The target is an S-adenosylmethionine-dependent methyltransferase from Eubacteriales, and the binder is a nanobody.

Target sequence: MRYLKFEDKTFSFVYSYNSVFHMRKEDVLKSINEMKRVLKPRGLLSVNFLTTKDSRYGTGLDIGENQYEQMERNTPVIHSYFEECEPDTYFEDMEILHKEIRVLERMDEGEKIRQGFVDYIVKKL
Starting binder sequence: EVQLVESGGGLVQAGGSLRLFCAASGFTFSSYWRAWLRQAPGKRREWVALITSGGITFYADSVKDRFTISRDNAKNTVSLQMNSLKPEDTAIYFCARDDGGDDILWGQGTQVTVSS

In silico complex, binder last:
């Protein structure tokens, strides 16, 4: 969601998982900016991004800039994949308190898959 | 099946303390980030505390220095120590698992009521 119906500086903690990388990177930027807007000064934002270590990276229809249309439950969904340092630029106006590369395994329809994430906890100045 | 069960809620006077527990089953505990959220009557659900897979902790400003999140990977539990409780801490408290991939999973919640 690229626009939130909340006033500026509403939340002391904003948590956004899996909401941002299911869209084109230009829309990811808009979503990040909305989360910053609704965050109180010195509030925390927790957000993650898919990385190129994800086992689904490179599959589906290549639409450029590490963006792919991939099937989720028989529906094409945009997935944006990031180099591990690439999202740093989203947070130049914030303090990065924690950055973690996570590689997780889960079962999807009987098949083990490897998920690759870079996770951020950032503080609004 | 993955299950999260919160416990330890109850009625307490302002200035008191409570410790909440979250028992988890059905997944490998050490790989996931864990959190506590709360929802006061008529309010939005808000994040309270977060603990990473490596044990690094983060808190909302309203609870910082009063609440402590901790995890015990061997027992597959997460706890929230709540000290110096205030009436505004009255809420249903939920523990959560964050797997990075899907919607955040949380339990049924436990009621905390702080009387003035």
């Amino acid at each position: 969601m690229r626009y939130l119906k909340f006033e500026d500086k509403t939340f002391s903690f904003v948590y956004s998982y899996n909401s941002v990388f299911h869209m084109r990177k230009e829309d990811v930027l808009k979503s990040i900016n909305e989360m910053k807007r609704v965050l109180k000064p010195r509030g925390l934002l927790s957000v993650n991004f898919l990385t190129t270590k994800d086992s689904r990276y490179g599959t589906g229809l290549d639409i450029g800039e590490n963006q792919y249309e991939q099937m989720e439950r028989n529906t094409p969904v945009i997935h944006s994949y990031f180099e591990e340092c690439e999202p740093d630029t989203y947070f130049e106006d914030m303090e990065i308190l924690h950055k973690e590369i996570r590689v997780l395994e889960r079962m999807d329809e009987g098949e083990k898959i490897r998920q690759g994430f870079v996770d951020y906890i950032v503080k609004k100045l | 099946e993955v299950q999260l069960v919160e416990s330890g809620g109850g009625l307490v006077q302002a200035g008191g303390s409570l410790r909440l527990f979250c028992a988890a089953s059905g997944f490998t505990f050490s790989s996931y980030w864990r959190a506590w959220l709360r929802q006061a009557p008529g309010k939005r659900r808000e994040w309270v505390a977060l603990i990473t897979s490596g044990g690094i902790t983060f808190y909302a400003d309203s609870v910082k220095d009063r609440f402590t999140i901790s995890r015990d990977n061997a027992k597959n539990t997460v706890s929230l120590q709540m000290n110096s409780l205030k009436p505004e801490d009255t809420a249903i408290y939920f523990c959560a698992r964050d797997d990075g991939g899907d919607d955040i999973l949380w339990g049924q919640g436990t009621q905390v009521t702080v009387s003035s």

Every structure and every verdict given here is computed, a predicted score for the interface and not a measured affinity.

### Trial 1: p.Thr52Ser and p.Asp99Glu

Two substitutions enter the starting design, which serves as the first reference; binder residues are numbered sequentially along the chain. Thr52, in CDR2, packs against the target's His98. Asp99, in CDR3, makes no steady contact with the target.

Together, p.Thr52Ser and p.Asp99Glu are predicted to be a large loss for binding, and the reference stays as it was. The model no longer settles on a reliable placement of the binder, so no new contacts can be read. Serine lacks threonine's methyl group and may pack less well on His98, but both changes are chemically mild. The contacts do not explain so large a fall, nor can it be assigned to either substitution.

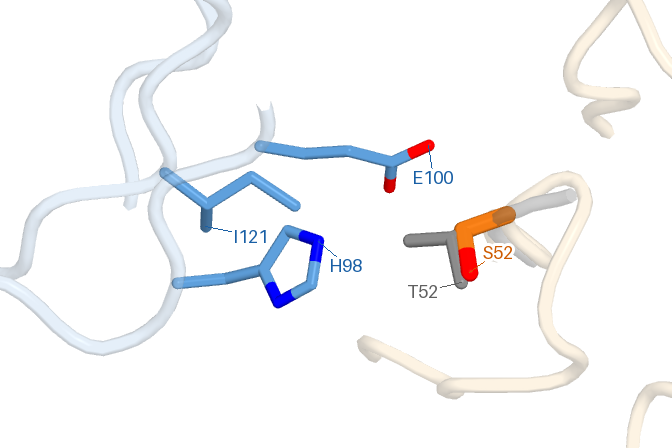
Close-up of p.Thr52Ser laid onto the earlier design's pose, with the old side chain in gray, the new one in orange and the target's His98, Glu100 and Ile121 in blue. Each close-up shows one of several predicted models, with close polar atoms joined by dashes; the text goes by what most predictions agree on, which may be fewer bonds.

### Trial 2: p.Gly54Asp

Gly54 lies in CDR2 and has no steady contact with the target. The substitution gives this position a side chain that is both polar and negatively charged.

If p.Gly54Asp is introduced, the predicted verdict for binding will be improvement, and the substitution is carried forward in a new reference. Asp54 forms a hydrogen bond with the target's His98, although it also sits close to the like charge of Glu100. The pose shifts: the binder's Tyr32 now packs on His98 and Glu100 and hydrogen-bonds to His98, while Trp33 gives up its contacts with those same two residues. A likely reason for the gain is the new polar contact, which glycine, having no side chain, cannot offer.

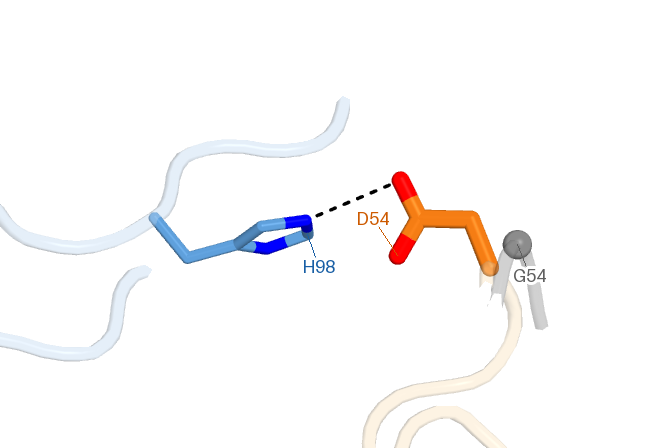
Close-up of p.Gly54Asp beside the target's His98.

### Trial 3: p.Phe29Ser, p.Tyr32Asp and p.Asp102Gly

Three substitutions are made at once. In CDR1, Phe29 has no steady contact, whereas Tyr32 packs on the target's Tyr17, His98, Glu100, Asp119 and Ile121 and hydrogen-bonds to His98. In CDR3, Asp102 only grazes the target's Asn18.

Introduced into the reference, the three substitutions produce a large predicted loss in binding to the target, and none is kept. The binder's position becomes uncertain, so there are no dependable new contacts to describe. Exchanging Tyr32 for aspartate removes an aromatic ring and brings a negative charge towards Glu100 and Asp119, which probably contributes. The trial does not separate that effect from those of the other two substitutions.

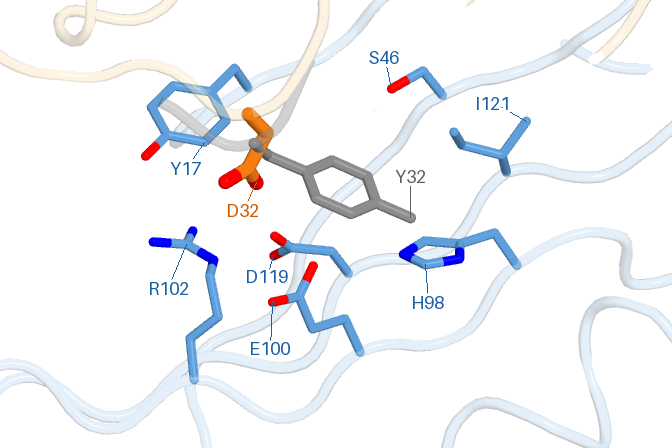
Close-up of p.Tyr32Asp, with the target's Tyr17, Ser46, His98, Glu100, Arg102, Asp119 and Ile121.

### Trial 4: p.Thr52His

Position 52 is now changed alone. In the reference, Thr52 still packs on the target's His98, and histidine would put a larger, aromatic side chain in its place.

The predicted binding outcome for p.Thr52His, with the reference as the point of comparison, is a large loss. The reference is unchanged. Again the model finds no trustworthy arrangement of the two proteins. The added bulk may be hard to accommodate where threonine sits against His98, though without a reliable pose this remains an inference.

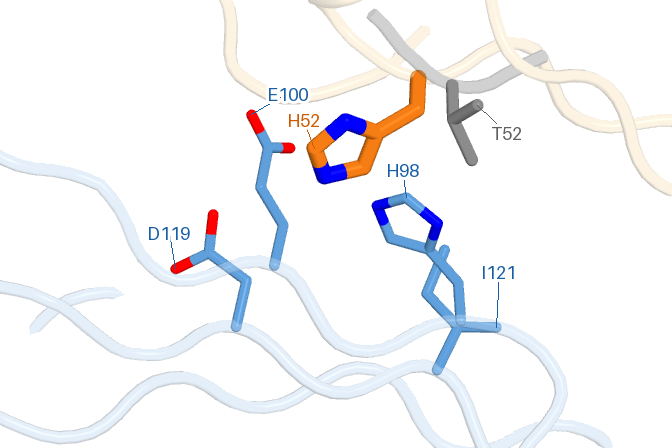
Close-up of p.Thr52His, with the target's His98, Glu100, Asp119 and Ile121.

### Trial 5: p.Asp54Asn, p.Asp98Thr and p.Asp102Asn

Each of these substitutions replaces an aspartate with a neutral residue. Asp54 hydrogen-bonds to the target's His98 and lies near the like charge of Glu100. Asp98, in CDR3, has only slight contact with the target's Tyr17 and Arg102, and Asp102 has only slight contact with Asn18.

Should the binder carry all three, its affinity for the target is predicted to fall by a wide margin. The reference therefore keeps its aspartates. No definite pose emerges for the variant. One plausible factor is the loss of negative charge at position 98, close to the positively charged Arg102, but the three substitutions cannot be told apart here.

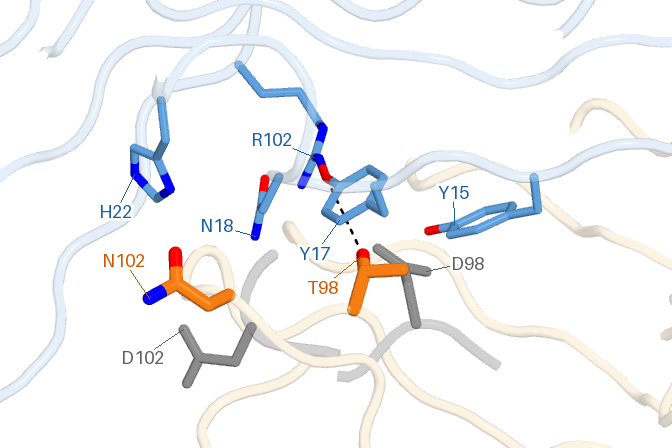
Close-up of p.Asp98Thr and p.Asp102Asn, with the target's Tyr15, Tyr17, Asn18, His22 and Arg102.

### Trial 6: p.Tyr32Pro, p.Phe58Tyr and p.Asp102Gly

Tyr32 has the broad set of contacts described above, including the hydrogen bond to His98. Phe58, in CDR2, packs on the target's Leu97 and His98. Asp102 touches Asn18 only lightly.

The combination of p.Tyr32Pro, p.Phe58Tyr and p.Asp102Gly is predicted to be a gain for binding, and all three substitutions pass into the new reference. Pro32 keeps only the packing on Tyr17. Tyr58 packs on Leu97 and adds a hydrogen bond to that residue's backbone, while Gly102 lightly touches Tyr15, Tyr17 and Asn18. Elsewhere, Trp47 gains a hydrogen bond to the backbone of Arg42, whereas Asp54 loses its hydrogen bond to His98 and its proximity to Glu100, and Ile56 loses its packing on His98. The hydroxyl of Tyr58 offers a plausible reason for the gain, but the trial does not isolate it.

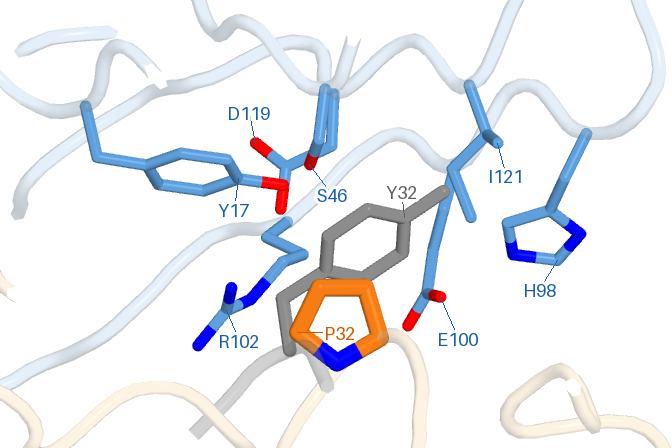
Close-up of p.Tyr32Pro, with the target's Tyr17, Ser46, His98, Glu100, Arg102, Asp119 and Ile121.

### Trial 7: p.Tyr58Glu

Tyr58 packs on the target's Leu97 and hydrogen-bonds to its backbone. Glutamate would replace the aromatic ring with a charged, flexible chain.

If p.Tyr58Glu is introduced, the predicted verdict for binding will be severe impairment. Tyr58 stays in the reference. Glu58 still packs on Leu97 and forms a salt bridge with the target's Lys123, but the hydrogen bond to Leu97 is gone. So are the backbone hydrogen bond from Ser30 to Arg102 and the one from Trp47 to the backbone of Arg42. The new salt bridge apparently does not make up for the lost aromatic ring and hydrogen bonds.

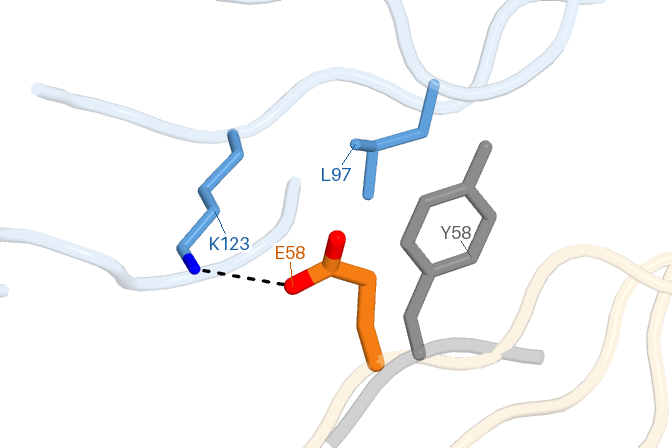
Close-up of p.Tyr58Glu, with the target's Leu97 and Lys123.

### Trial 8: p.Tyr58Phe

The same position is changed again, this time by removing only the hydroxyl group. Tyr58 starts with the same packing on Leu97 and the same hydrogen bond to its backbone.

Introduced into the reference, p.Tyr58Phe produces a large predicted loss in binding to the target, and it is not adopted. Phe58 packs on both Leu97 and His98, and Asp54 regains its hydrogen bond to His98. However, the hydrogen bond to the backbone of Leu97 disappears, as does the one from the backbone of Ser30 to Arg102. Because phenylalanine keeps the ring, the result suggests that the hydroxyl matters in this reference.

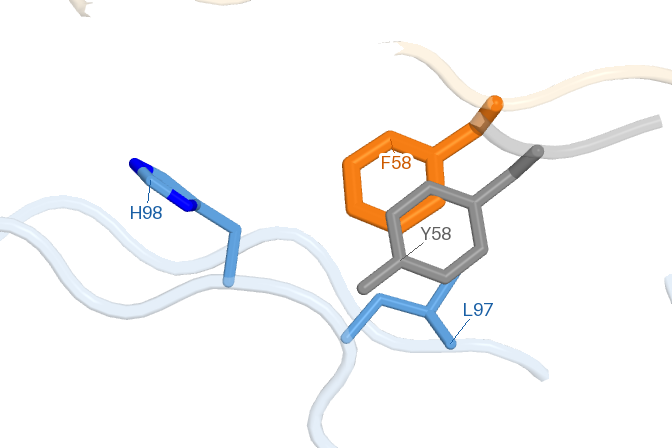
Close-up of p.Tyr58Phe, with the target's Leu97 and His98.

### Trial 9: p.Asp99Trp and p.Gly100Leu

Two neighbouring CDR3 residues change together. Neither Asp99 nor Gly100 has a steady contact with the target in the reference.

The predicted binding outcome for p.Asp99Trp with p.Gly100Leu, with the reference as the point of comparison, is a gain. Both substitutions are carried forward. Trp99 makes a backbone hydrogen bond to Tyr15. Leu100 packs on the target's Tyr17, Leu104 and Phe117, and its backbone hydrogen-bonds to Asn18. Around them, Pro32 packs on Arg102, Trp33 packs on Ser46, and Asp98 forms a salt bridge with Arg102. Leucine's hydrophobic side chain plausibly suits Leu104 and Phe117, though the pair shares the credit.

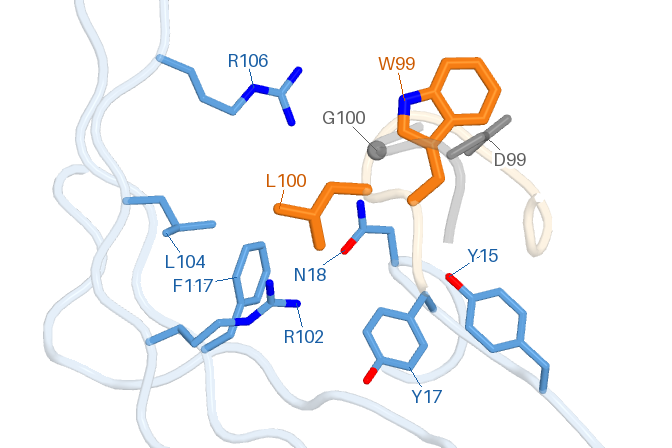
Close-up of p.Asp99Trp and p.Gly100Leu, with the target's Tyr15, Tyr17, Asn18, Arg102, Leu104, Arg106 and Phe117.

### Trial 10: p.Ile104Trp

Ile104, near the end of CDR3, packs on the target's Phe13 and Tyr15. Tryptophan is also hydrophobic, but much larger.

Should the binder carry p.Ile104Trp, its affinity for the target is predicted to fall sharply, so Ile104 remains in the reference. Trp104 keeps the contacts with Phe13 and Tyr15 and adds packing on Ser46. Meanwhile Trp33 loses its packing on Phe13 and Ser46 and its hydrogen bond to Ser46. The larger side chain seems to take over contacts at Trp33's expense.

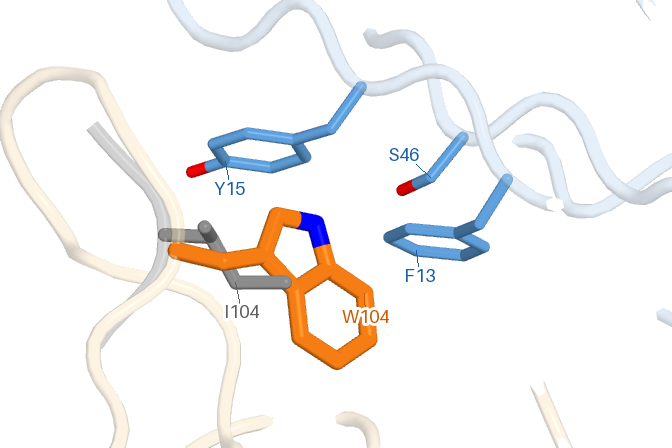
Close-up of p.Ile104Trp, with the target's Phe13, Tyr15 and Ser46.

### Trial 11: p.Ile104Thr

Position 104 now receives a smaller, more polar side chain. As before, the isoleucine being replaced packs on Phe13 and Tyr15.

The substitution p.Ile104Thr is predicted to be a large loss for binding, and the reference does not change. Thr104 packs only on Tyr15, and the pose shifts. Trp33 and Asp98 both lose their packing on Tyr15, and Trp47 loses its hydrogen bond to the backbone of Arg42. Threonine probably offers too little hydrophobic surface to this aromatic part of the target.

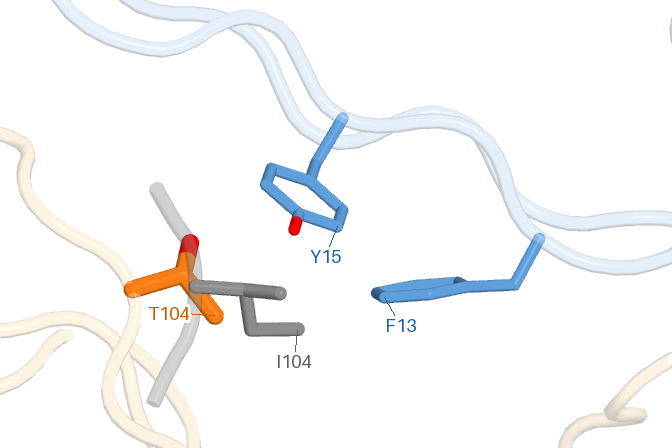
Close-up of p.Ile104Thr, with the target's Phe13 and Tyr15.

### Trial 12: p.Trp33Tyr and p.Leu100Phe

Trp33, in CDR1, packs on the target's Phe13, Tyr15, Ser46 and Ile121 and hydrogen-bonds to Ser46. Leu100 packs on Tyr17, Leu104 and Phe117, with its backbone hydrogen-bonded to Asn18.

If p.Trp33Tyr and p.Leu100Phe are introduced, the predicted verdict for binding will be marked impairment. Both original residues are retained. The variant has no well-defined pose from which to read contacts. Tyrosine's smaller ring may cover less of the surface that Trp33 occupies, but the share of each substitution is unknown.

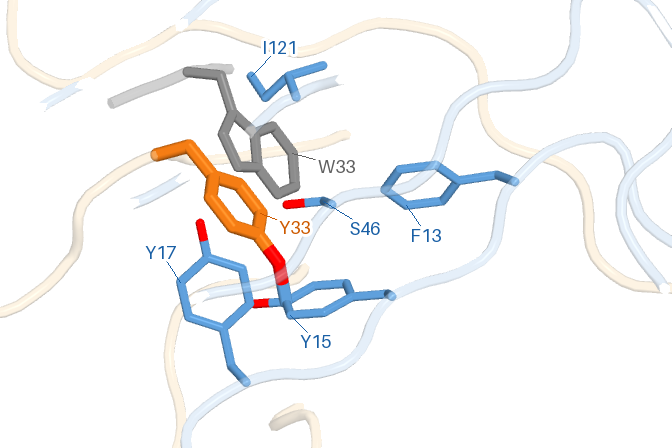
Close-up of p.Trp33Tyr, with the target's Phe13, Tyr15, Tyr17, Ser46 and Ile121.

### Trial 13: p.Trp99Leu

Trp99 contacts the target through a backbone hydrogen bond to Tyr15. Here it alone is replaced, by a smaller hydrophobic residue.

Introduced into the reference, p.Trp99Leu produces a predicted loss in binding to the target, a plain one but not among the largest. Trp99 is kept. Leu99 has no steady contact. Asp98 loses its salt bridge with Arg102 and comes near the like charge of Asp119, Leu100 no longer packs on Tyr17, and the backbone of Ser30 loses its hydrogen bond to Arg102. The less favourable surroundings of Asp98's charge are a likely part of the cause.

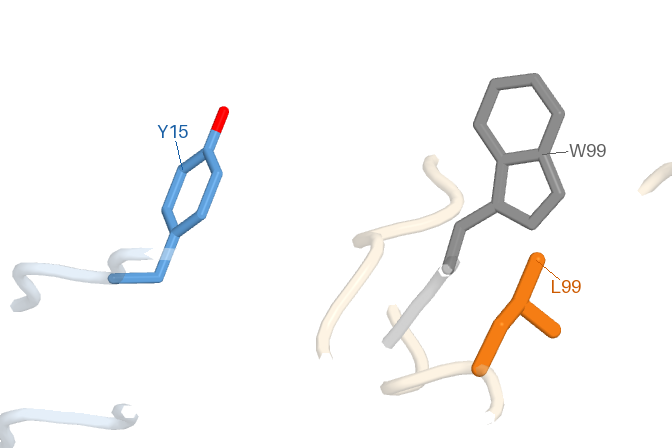
Close-up of p.Trp99Leu beside the target's Tyr15.

### Trial 14: p.Pro32Asp, p.Ser53His and p.Trp99Tyr

Pro32 packs on the target's Glu100, Arg102 and Asp119. Ser53, in CDR2, hydrogen-bonds to His98 and Glu100, and Trp99 makes its backbone hydrogen bond to Tyr15.

The predicted binding outcome for the three substitutions, with the reference as the point of comparison, is a large loss, and all are set aside. The binder cannot be placed with any certainty. An aspartate at position 32 would bring negative charge near Glu100 and Asp119, a probable handicap even with Arg102 nearby, but the effects remain mixed.

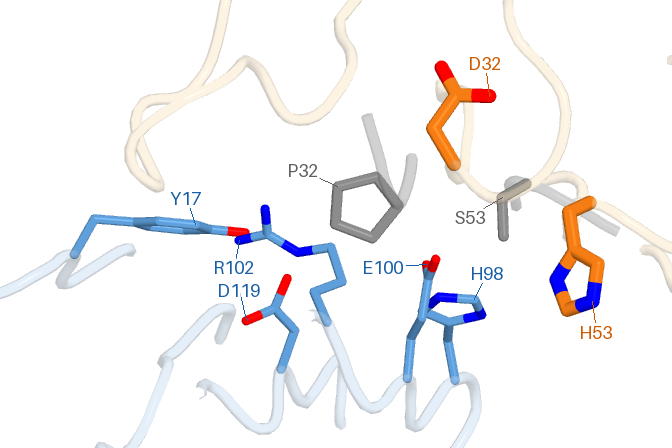
Close-up of p.Pro32Asp and p.Ser53His, with the target's Tyr17, His98, Glu100, Arg102 and Asp119.

### Trial 15: p.Trp33Leu, p.Ser53Asn and p.Asp54Trp

Trp33 retains its packing on Phe13, Tyr15, Ser46 and Ile121 and its hydrogen bond to Ser46. Ser53 hydrogen-bonds to His98 and Glu100, while Asp54 has only marginal contact with His98.

Should the binder carry these three substitutions, its affinity for the target is predicted to fall heavily. The reference stands. Once more the modelled pose is too uncertain to interpret. Leucine lacks the aromatic ring and the hydrogen-bonding group of Trp33, which may account for part of the fall.

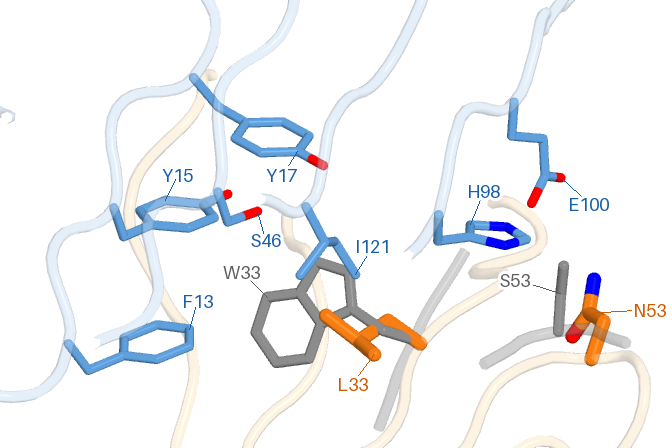
Close-up of p.Trp33Leu and p.Ser53Asn laid onto the earlier design's pose, with the target's Phe13, Tyr15, Tyr17, Ser46, His98, Glu100 and Ile121.

### The final design and what the target favours

The best design overall is the one reached in trial 9. It carries p.Tyr32Pro, p.Gly54Asp, p.Phe58Tyr, p.Asp99Trp, p.Gly100Leu and p.Asp102Gly, and is predicted to bind far better than the starting design.

Final binder sequence: EVQLVESGGGLVQAGGSLRLFCAASGFTFSSPWRAWLRQAPGKRREWVALITSDGITYYADSVKDRFTISRDNAKNTVSLQMNSLKPEDTAIYFCARDWLGGDILWGQGTQVTVSS

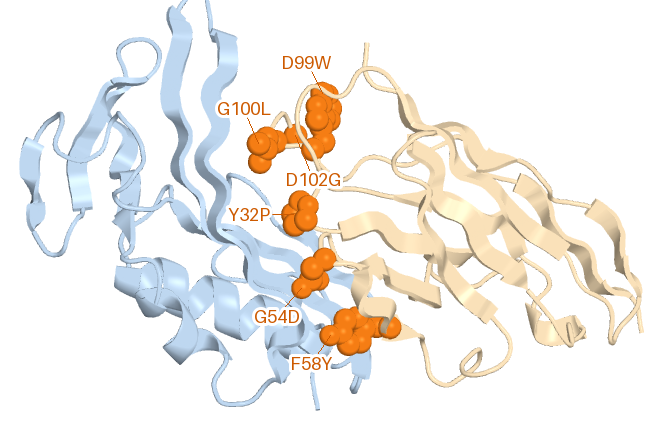
The whole final complex, with the target in pale blue, the binder in pale orange and the side chains that differ from the start as orange spheres.

The predictions favour a binder that meets the target's Phe13 and Tyr15 with hydrophobic bulk of the right size. Ile104 is the clearest case, since both a larger and a smaller, more polar replacement fail on their own. Trp33 serves the same area and is best left alone, although its replacements were tested only alongside others. Leu100 appears to suit the patch of Tyr17, Leu104 and Phe117, again without an isolated test.

At position 58, tyrosine is preferred to both phenylalanine and glutamate, which points to a ring with a hydroxyl that can reach the backbone of Leu97. Position 99 favours tryptophan over leucine, even though its direct contact is through the backbone. Thr52 does not tolerate histidine, and serine fails there in combination.

Charge needs care. An acidic residue at position 98 can pair with Arg102, and aspartate at position 54 is a gain over glycine when tested alone. Aspartate at position 32, near Glu100 and Asp119, appears only in failing combinations and is better avoided, while proline there belongs to a successful one. Ser53 is worth keeping for its hydrogen bonds to His98 and Glu100, with the caution that its replacements were never tested singly.